Target, human Sushi domain-containing protein 2 (SUSD2): RLASAFGDPHFVTFDGTNFTFNGRGEYVLLEAALTDLRVQARAQPGTMSNGTETRGTGLTAVAVQEGNSDVVEVRLANRTGGLEVLLNQEVLSFTEQSWMDLKGMFLSVAAGDRVSIMLASGAGLEVSVQGPFLSVSVLLPEKFLTHTHGLLGTLNNDPTDDFTLHSGRVLPPGTSPQELFLFGANWTVHNASSL

Starting nanobody, numbered sequentially along its chain: EVQLVESGGGLVQPGGSLRLSCAASGFTFSSWAMSWVRQAPGKGLEWIGRIYSGGSTSYNPSLKSLVTISRDNSKNTLYLQMNSLRAEDTATYYCAKGRWTFTSGTLEYTFDYWGQGTTVTVSS

Here is the predicted structure of the unmutated complex.
Amino acid sequence: RLASAFGDPHFVTFDGTNFTFNGRGEYVLLEAALTDLRVQARAQPGTMSNGTETRGTGLTAVAVQEGNSDVVEVRLANRTGGLEVLLNQEVLSFTEQSWMDLKGMFLSVAAGDRVSIMLASGAGLEVSVQGPFLSVSVLLPEKFLTHTHGLLGTLNNDPTDDFTLHSGRVLPPGTSPQELFLFGANWTVHNASSL
Amino acid sequence: EVQLVESGGGLVQPGGSLRLSCAASGFTFSSWAMSWVRQAPGKGLEWIGRIYSGGSTSYNPSLKSLVTISRDNSKNTLYLQMNSLRAEDTATYYCAKGRWTFTSGTLEYTFDYWGQGTTVTVSS
Repeated sequence: RLASAFGDPHFVTFDGTNFTFNGRGEYVLLEAALTDLRVQARAQPGTMSNGTETRGTGLTAVAVQEGNSDVVEVRLANRTGGLEVLLNQEVLSFTEQSWMDLKGMFLSVAAGDRVSIMLASGAGLEVSVQGPFLSVSVLLPEKFLTHTHGLLGTLNNDPTDDFTLHSGRVLPPGTSPQELFLFGANWTVHNASSL
Repeated sequence: EVQLVESGGGLVQPGGSLRLSCAASGFTFSSWAMSWVRQAPGKGLEWIGRIYSGGSTSYNPSLKSLVTISRDNSKNTLYLQMNSLRAEDTATYYCAKGRWTFTSGTLEYTFDYWGQGTTVTVSS
């Protein structure tokens, strides 16, 4: 099952719910206790080619870890216009290889502007450049059914509970823009949980 | 052609230490996880551990206190440091390269290339 986040930023949940959340900060895209999978993203104004900031926000970094895997962060590269990959908080060089067999994941880099990650669970993450921001896609195998939380929603074939807060409270599908902002802000990453 | 060549085996006294090497060629060494496996006489294969492209390691829990795996990507060489050796550590030691395959919706790690092995004998 596929979910995505792109643009300013627009989200499509695993069950197909669409919404926009123009937050600034770090957010939980996905948590799945089944495999201890965590995907977090940073939303902020982008940098245009002339060096100025965009008026809205979008995703500029995404990080992933599953269980005791290596931690990978993919972020926009300031000077080159492509992607920069960090492995356990250290910048990777790709001068000699386009893929790496990491602890708990397989990492592949294409043309400096697309990064693919296959996790040991079978979960997949693809990150690419989209204008001043990232486009992020997450693919989950069926075993994750009923096991997901975060901005990408609950994977249970029921889109009506995709806006589930940390508390377990569910916002209805016709939720106002103000309440959608509360949903987005509710999934803010705090310092102790940051990848 | 993928080649893995182990070296550094030999006779060692109980309580001693030994470092084995594995010279790799024919593939992009720095991109792949590498493993050590051993086989004692008359016994099956026993996985020792794995080192990943980024330097992270995973060990067989029963051997974790006895071994350290490292790699030097500039020399295409994998290492196994063994300490406090005992007679039960007498075995042929192999390095191995694996690959991930996606089979029936599951990622599986399998070994596709092995070295010829180097023999370690722990005896008085």

All structures and effects on binding described here are computed, not measured.

## Variant 1: two tyrosines in CDR1

Given T to Y at position 28 and W to Y at position 32, the model would expect greatly improved binding. Binder Y28 rests against target Q97, which threonine only grazed, while Y32 keeps the aromatic contact with target W99. Binder W100 also gains a hydrogen bond to the target's M105 backbone. Neither replacement can be credited alone, and both enter the baseline.

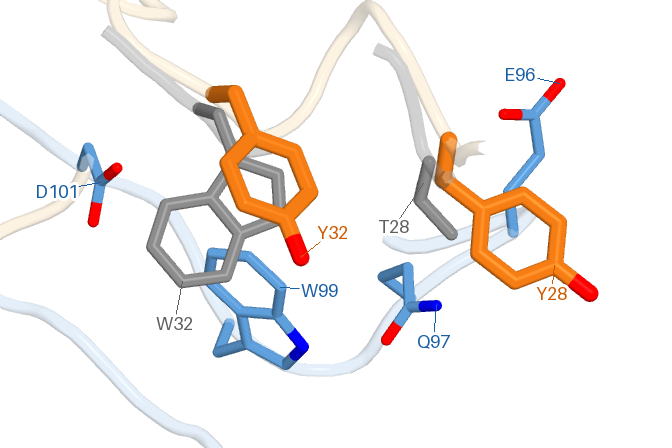
W to Y at position 32 and T to Y at position 28 near target E96, Q97, W99 and D101, with old side chains gray, new ones orange and target residues blue. Here and below, any dashes link polar atoms that lie close in one sampled model; the text goes by what most predictions agree on, which may be fewer bonds.

## Variant 2: asparagines in CDR2

With Y to T at position 28 and S to N at positions 56 and 58, predicted binding suffers badly. In the baseline, binder S56 hydrogen-bonds to target D70 and lies against target K103. A longer amide may fit poorly there, but the variant cannot be placed reliably, so the cause is uncertain. The baseline stays.

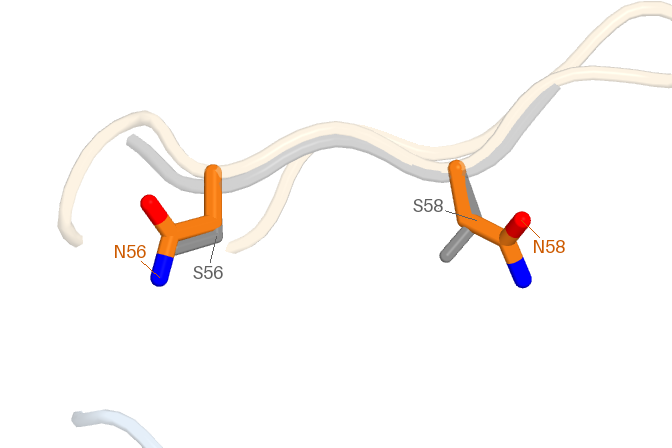
S to N at positions 56 and 58, with the old binder laid onto the new pose and no target residue near enough to draw.

## Variant 3: bulk in CDR1 and CDR3

Combining A to Y at position 33, G to H at position 105 and T to L at position 106 is a large predicted loss for binding. Binder A33 sits by target D101, and the other two skirt target S121 and G122. All three grow, so crowding is plausible, though no dependable pose emerges to confirm it. None is kept.

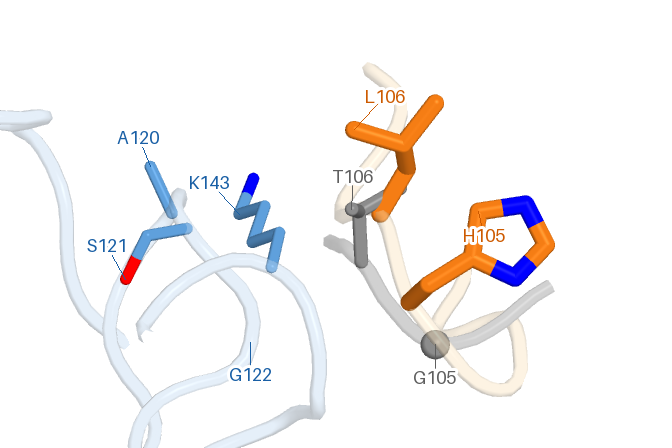
T to L at position 106 and G to H at position 105, beside target A120, S121, G122 and K143.

## Variant 4: moving a glycine

Together, Y to T at position 28, S to G at position 104 and G to S at position 105 are expected to improve binding slightly. Binder position 28 gives up its contact with target Q97, position 104 still has no steady partner, and S105 only brushes target S121, G122 and P141. These contacts do not explain the gain, though Y28 appears dispensable. This becomes the baseline.

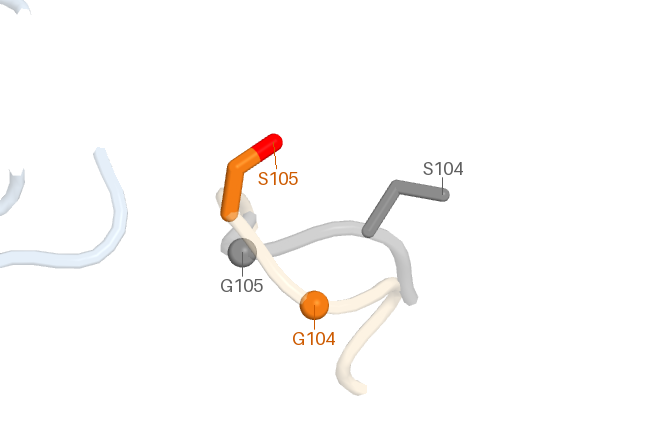
G to S at position 105 and S to G at position 104, with no target residue close enough to show.

## Variant 5: polar residues in CDR3

In silico, with R to H at position 99, T to E at position 106 and L to N at position 107, affinity is about level with the baseline. Binder N107 loses leucine's contact with target M118, but keeps the backbone pairing with A120 and adds a hydrogen bond to the L119 backbone. Binder E106 loses threonine's contact with target S121. Gains and losses may cancel, and the baseline stands.

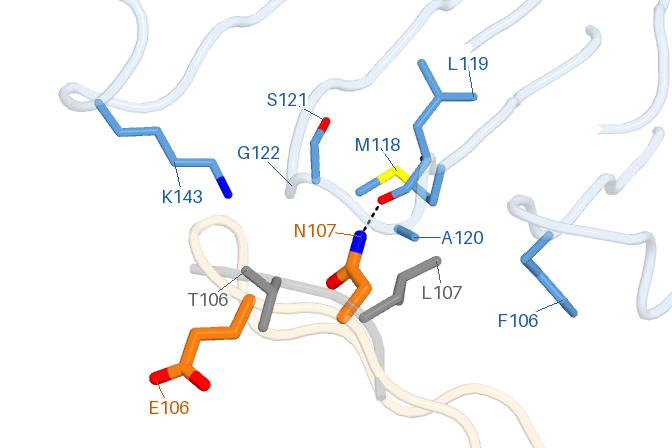
L to N at position 107 and T to E at position 106, near target F106, M118 through G122, and K143.

## Variant 6: all three loops

This variant carries Y to G at position 32, A to K at position 33, S to M at position 53, G to N at position 98 and L to Q at position 107; computed affinity falls far below the baseline. It removes the ring that meets target W99 and the leucine that meets M118, and adds bulk near target D101. Without a trustworthy pose, these possible causes cannot be separated. All are dropped.

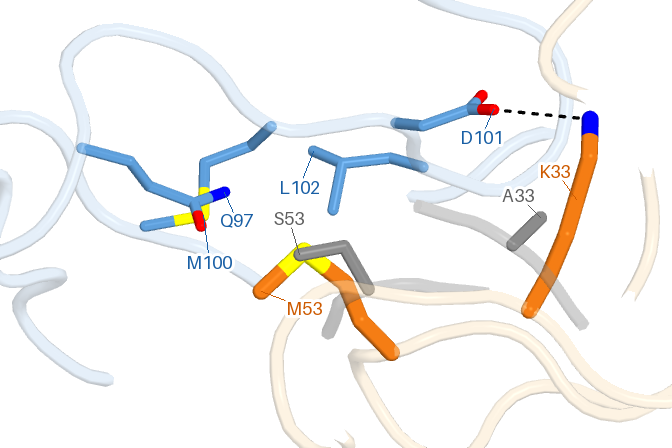
S to M at position 53 and A to K at position 33, with target Q97, M100, D101 and L102.

## Variant 7: basic residues in CDR1

Given T to K at position 28, S to R at position 30, G to S at position 104, S to G at position 105 and Y to F at position 109, the model would expect improved binding. Where binder S30 hydrogen-bonded to target Q97, R30 lies along that residue and forms a salt bridge with target E96. Binder K28 and F109 only graze the target. Charge pairing is a likely contributor, though it is not tested alone. All five carry forward, restoring the starting residues at 104 and 105.

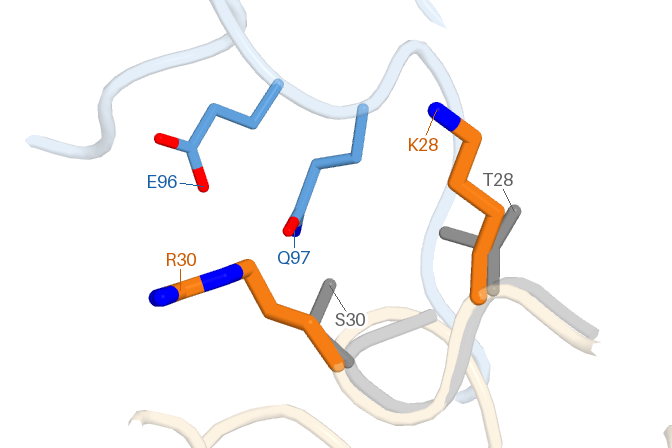
S to R at position 30 and T to K at position 28, beside target E96 and Q97.

## Variant 8: a charge reversal

With R to E at position 99 and T to M at position 106, modelled binding suffers greatly. Binder position 99 remains near target D101, so an acid now faces an acid and probably repels it. Binder M106 also loses threonine's closer fit against target S121. Either could matter, and neither is kept.

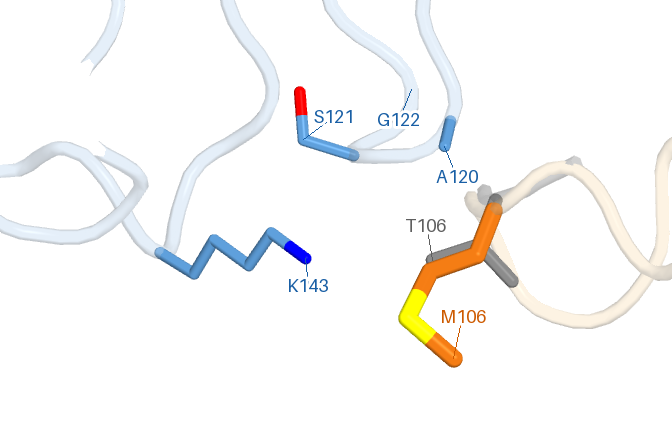
T to M at position 106, with target A120, S121, G122 and K143.

## Variant 9: small hydroxyl residues in CDR2

The combination of S to T at position 53, G to S at position 54 and F to Y at position 109 is a large predicted loss for binding. Yet binder T53 adds a hydrogen bond to the target's D101 backbone, and S54 bonds to target D70 and meets L87. Binder Y52 loses contact with target D101, but the contacts hardly explain so large a drop. Perhaps the loop needs glycine or tolerates branching poorly. The baseline is unchanged.

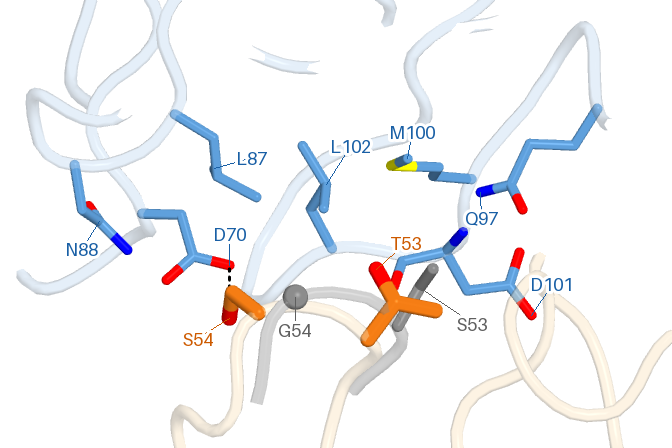
S to T at position 53 and G to S at position 54, among target residues including D70, L87, M100 and D101.

## Variant 10: the edge of CDR3

S to G at position 104, G to N at position 105 and F to Y at position 109 are expected to weaken binding slightly. Binder N105 skims target S121, G122 and P141 just as glycine does, while position 109 loses its faint contact with target D101. No clear cause stands out, and the baseline remains.

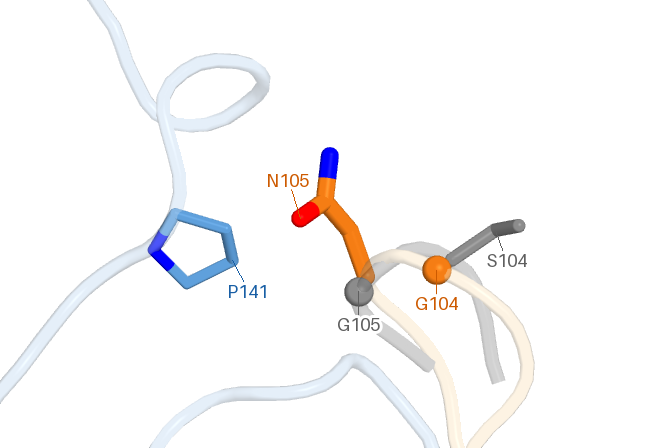
G to N at position 105 and S to G at position 104, near target P141.

## Variant 11: tryptophan in CDR2

In silico, S to W at position 53 raises affinity slightly over the baseline. Serine's contact with target M100 and backbone bond to D101 both survive, and the indole also reaches target L87, L92 and L102. Covering this hydrophobic patch probably supplies the gain. CDR1 adjusts too: binder K28 takes over the salt bridge to target E96 from R30, and binder S31 shifts its hydrogen bonding from target W99 to Q97. W53 joins the baseline.

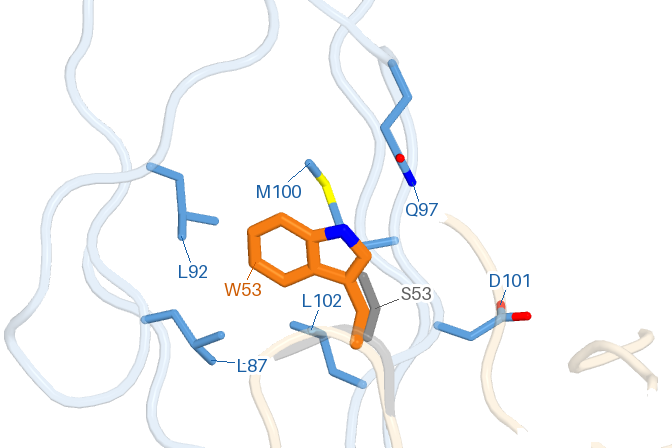
S to W at position 53, with target L87, L92, Q97, M100, D101 and L102.

## Variant 12: an added methyl

This variant carries S to T at position 31; predicted affinity roughly matches the baseline. Binder T31 keeps a hydrogen bond to target Q97 and nestles against Q97 and W99, but loses the bond made by serine's backbone. The salt bridge to target E96 passes back to binder R30. The trade seems even, and S31 stays.

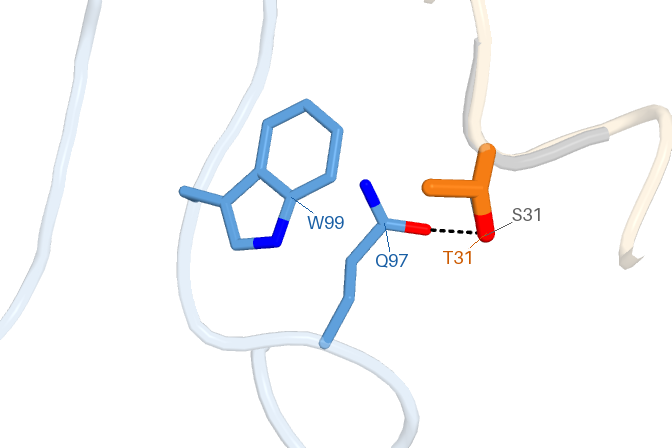
S to T at position 31, beside target Q97 and W99.

## Variant 13: the CDR2 aromatics

Given Y to D at position 52 and W to Y at position 53, the model would expect greatly diminished binding. Binder Y52 normally lies across target D101, L102 and K103. Aspartate removes that ring and could bring negative charge near target D101, while Y53 offers less hydrophobic surface than tryptophan. No reliable pose is available to check either idea, and both replacements are discarded.

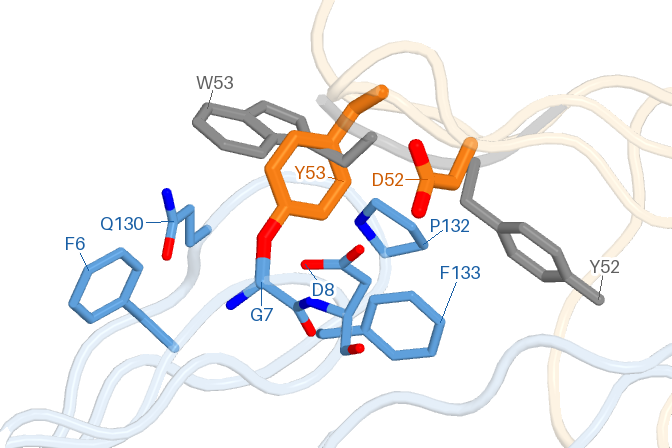
W to Y at position 53 and Y to D at position 52, with the old binder laid onto the new pose near target F6, G7, D8, Q130, P132 and F133.

## Variant 14: two reversions and position 35

With S to T at position 35, W to S at position 53 and F to Y at position 109, predicted binding suffers slightly. Binder S53 no longer covers target L87, L92 and L102, and CDR1 reverts to its earlier contacts. Binder positions 35 and 109 have little or no contact either way. The result mirrors variant 11, suggesting the missing indole is responsible. The baseline holds.

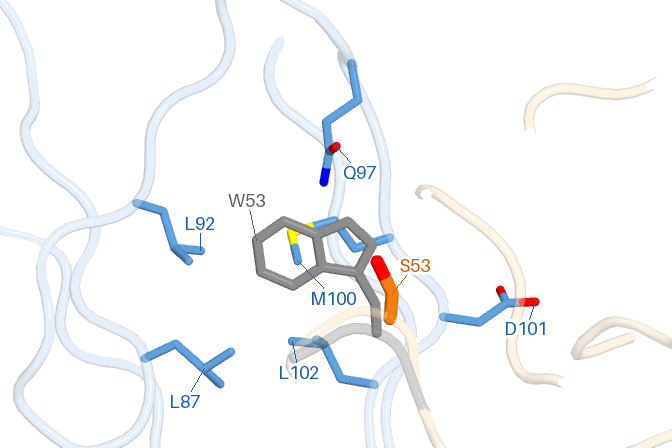
W to S at position 53, with target L87, L92, Q97, M100, D101 and L102.

## What SUSD2 wants from a binder

The best design is variant 11, predicted to bind far better than the starting nanobody. It differs from the start by K28, R30, Y32, W53 and F109.

Its sequence: EVQLVESGGGLVQPGGSLRLSCAASGFKFRSYAMSWVRQAPGKGLEWIGRIYWGGSTSYNPSLKSLVTISRDNSKNTLYLQMNSLRAEDTATYYCAKGRWTFTSGTLEFTFDYWGQGTTVTVSS

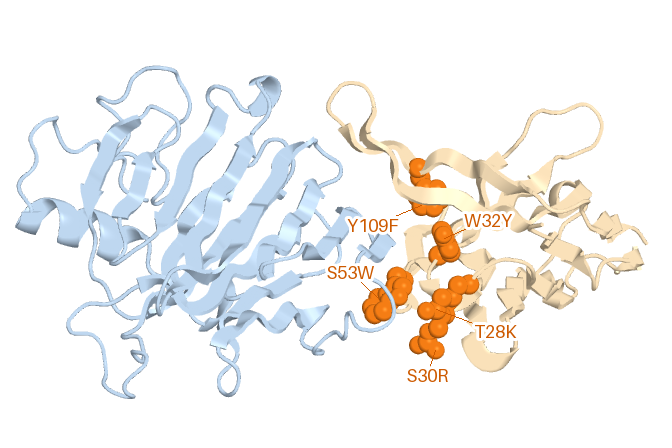
The final complex, with the target pale blue, the binder pale orange and side chains that differ from the start as orange spheres.

The predictions favor a binder built around the target strand from W99 to L102. Target D101 is central, pairing with the backbones of binder W53 and W100 and forming a salt bridge with binder R99. Aromatics surround it: binder Y32 on target W99, Y52 across target D101 to K103, and W53 on the patch of target L87, L92, M100 and L102. Only W53 has an isolated predicted benefit, and it is slight.

At the margins, the predictions favor a basic side chain at binder position 28 or 30 for target E96, and small hydroxyl residues at 31 for target Q97 and at 56 for target D70. Binder F102 and L107 cover target M118, although a variant with N107 that keeps the backbone bond to target A120 fares about as well.

They disfavor acids at binder positions 52 and 99, near target D101, and larger residues at 33, 54 and 56, as well as bulky hydrophobic ones at 106. Each warning comes from combined replacements and remains tentative. Extra hydrogen bonds alone do not ensure better predicted binding.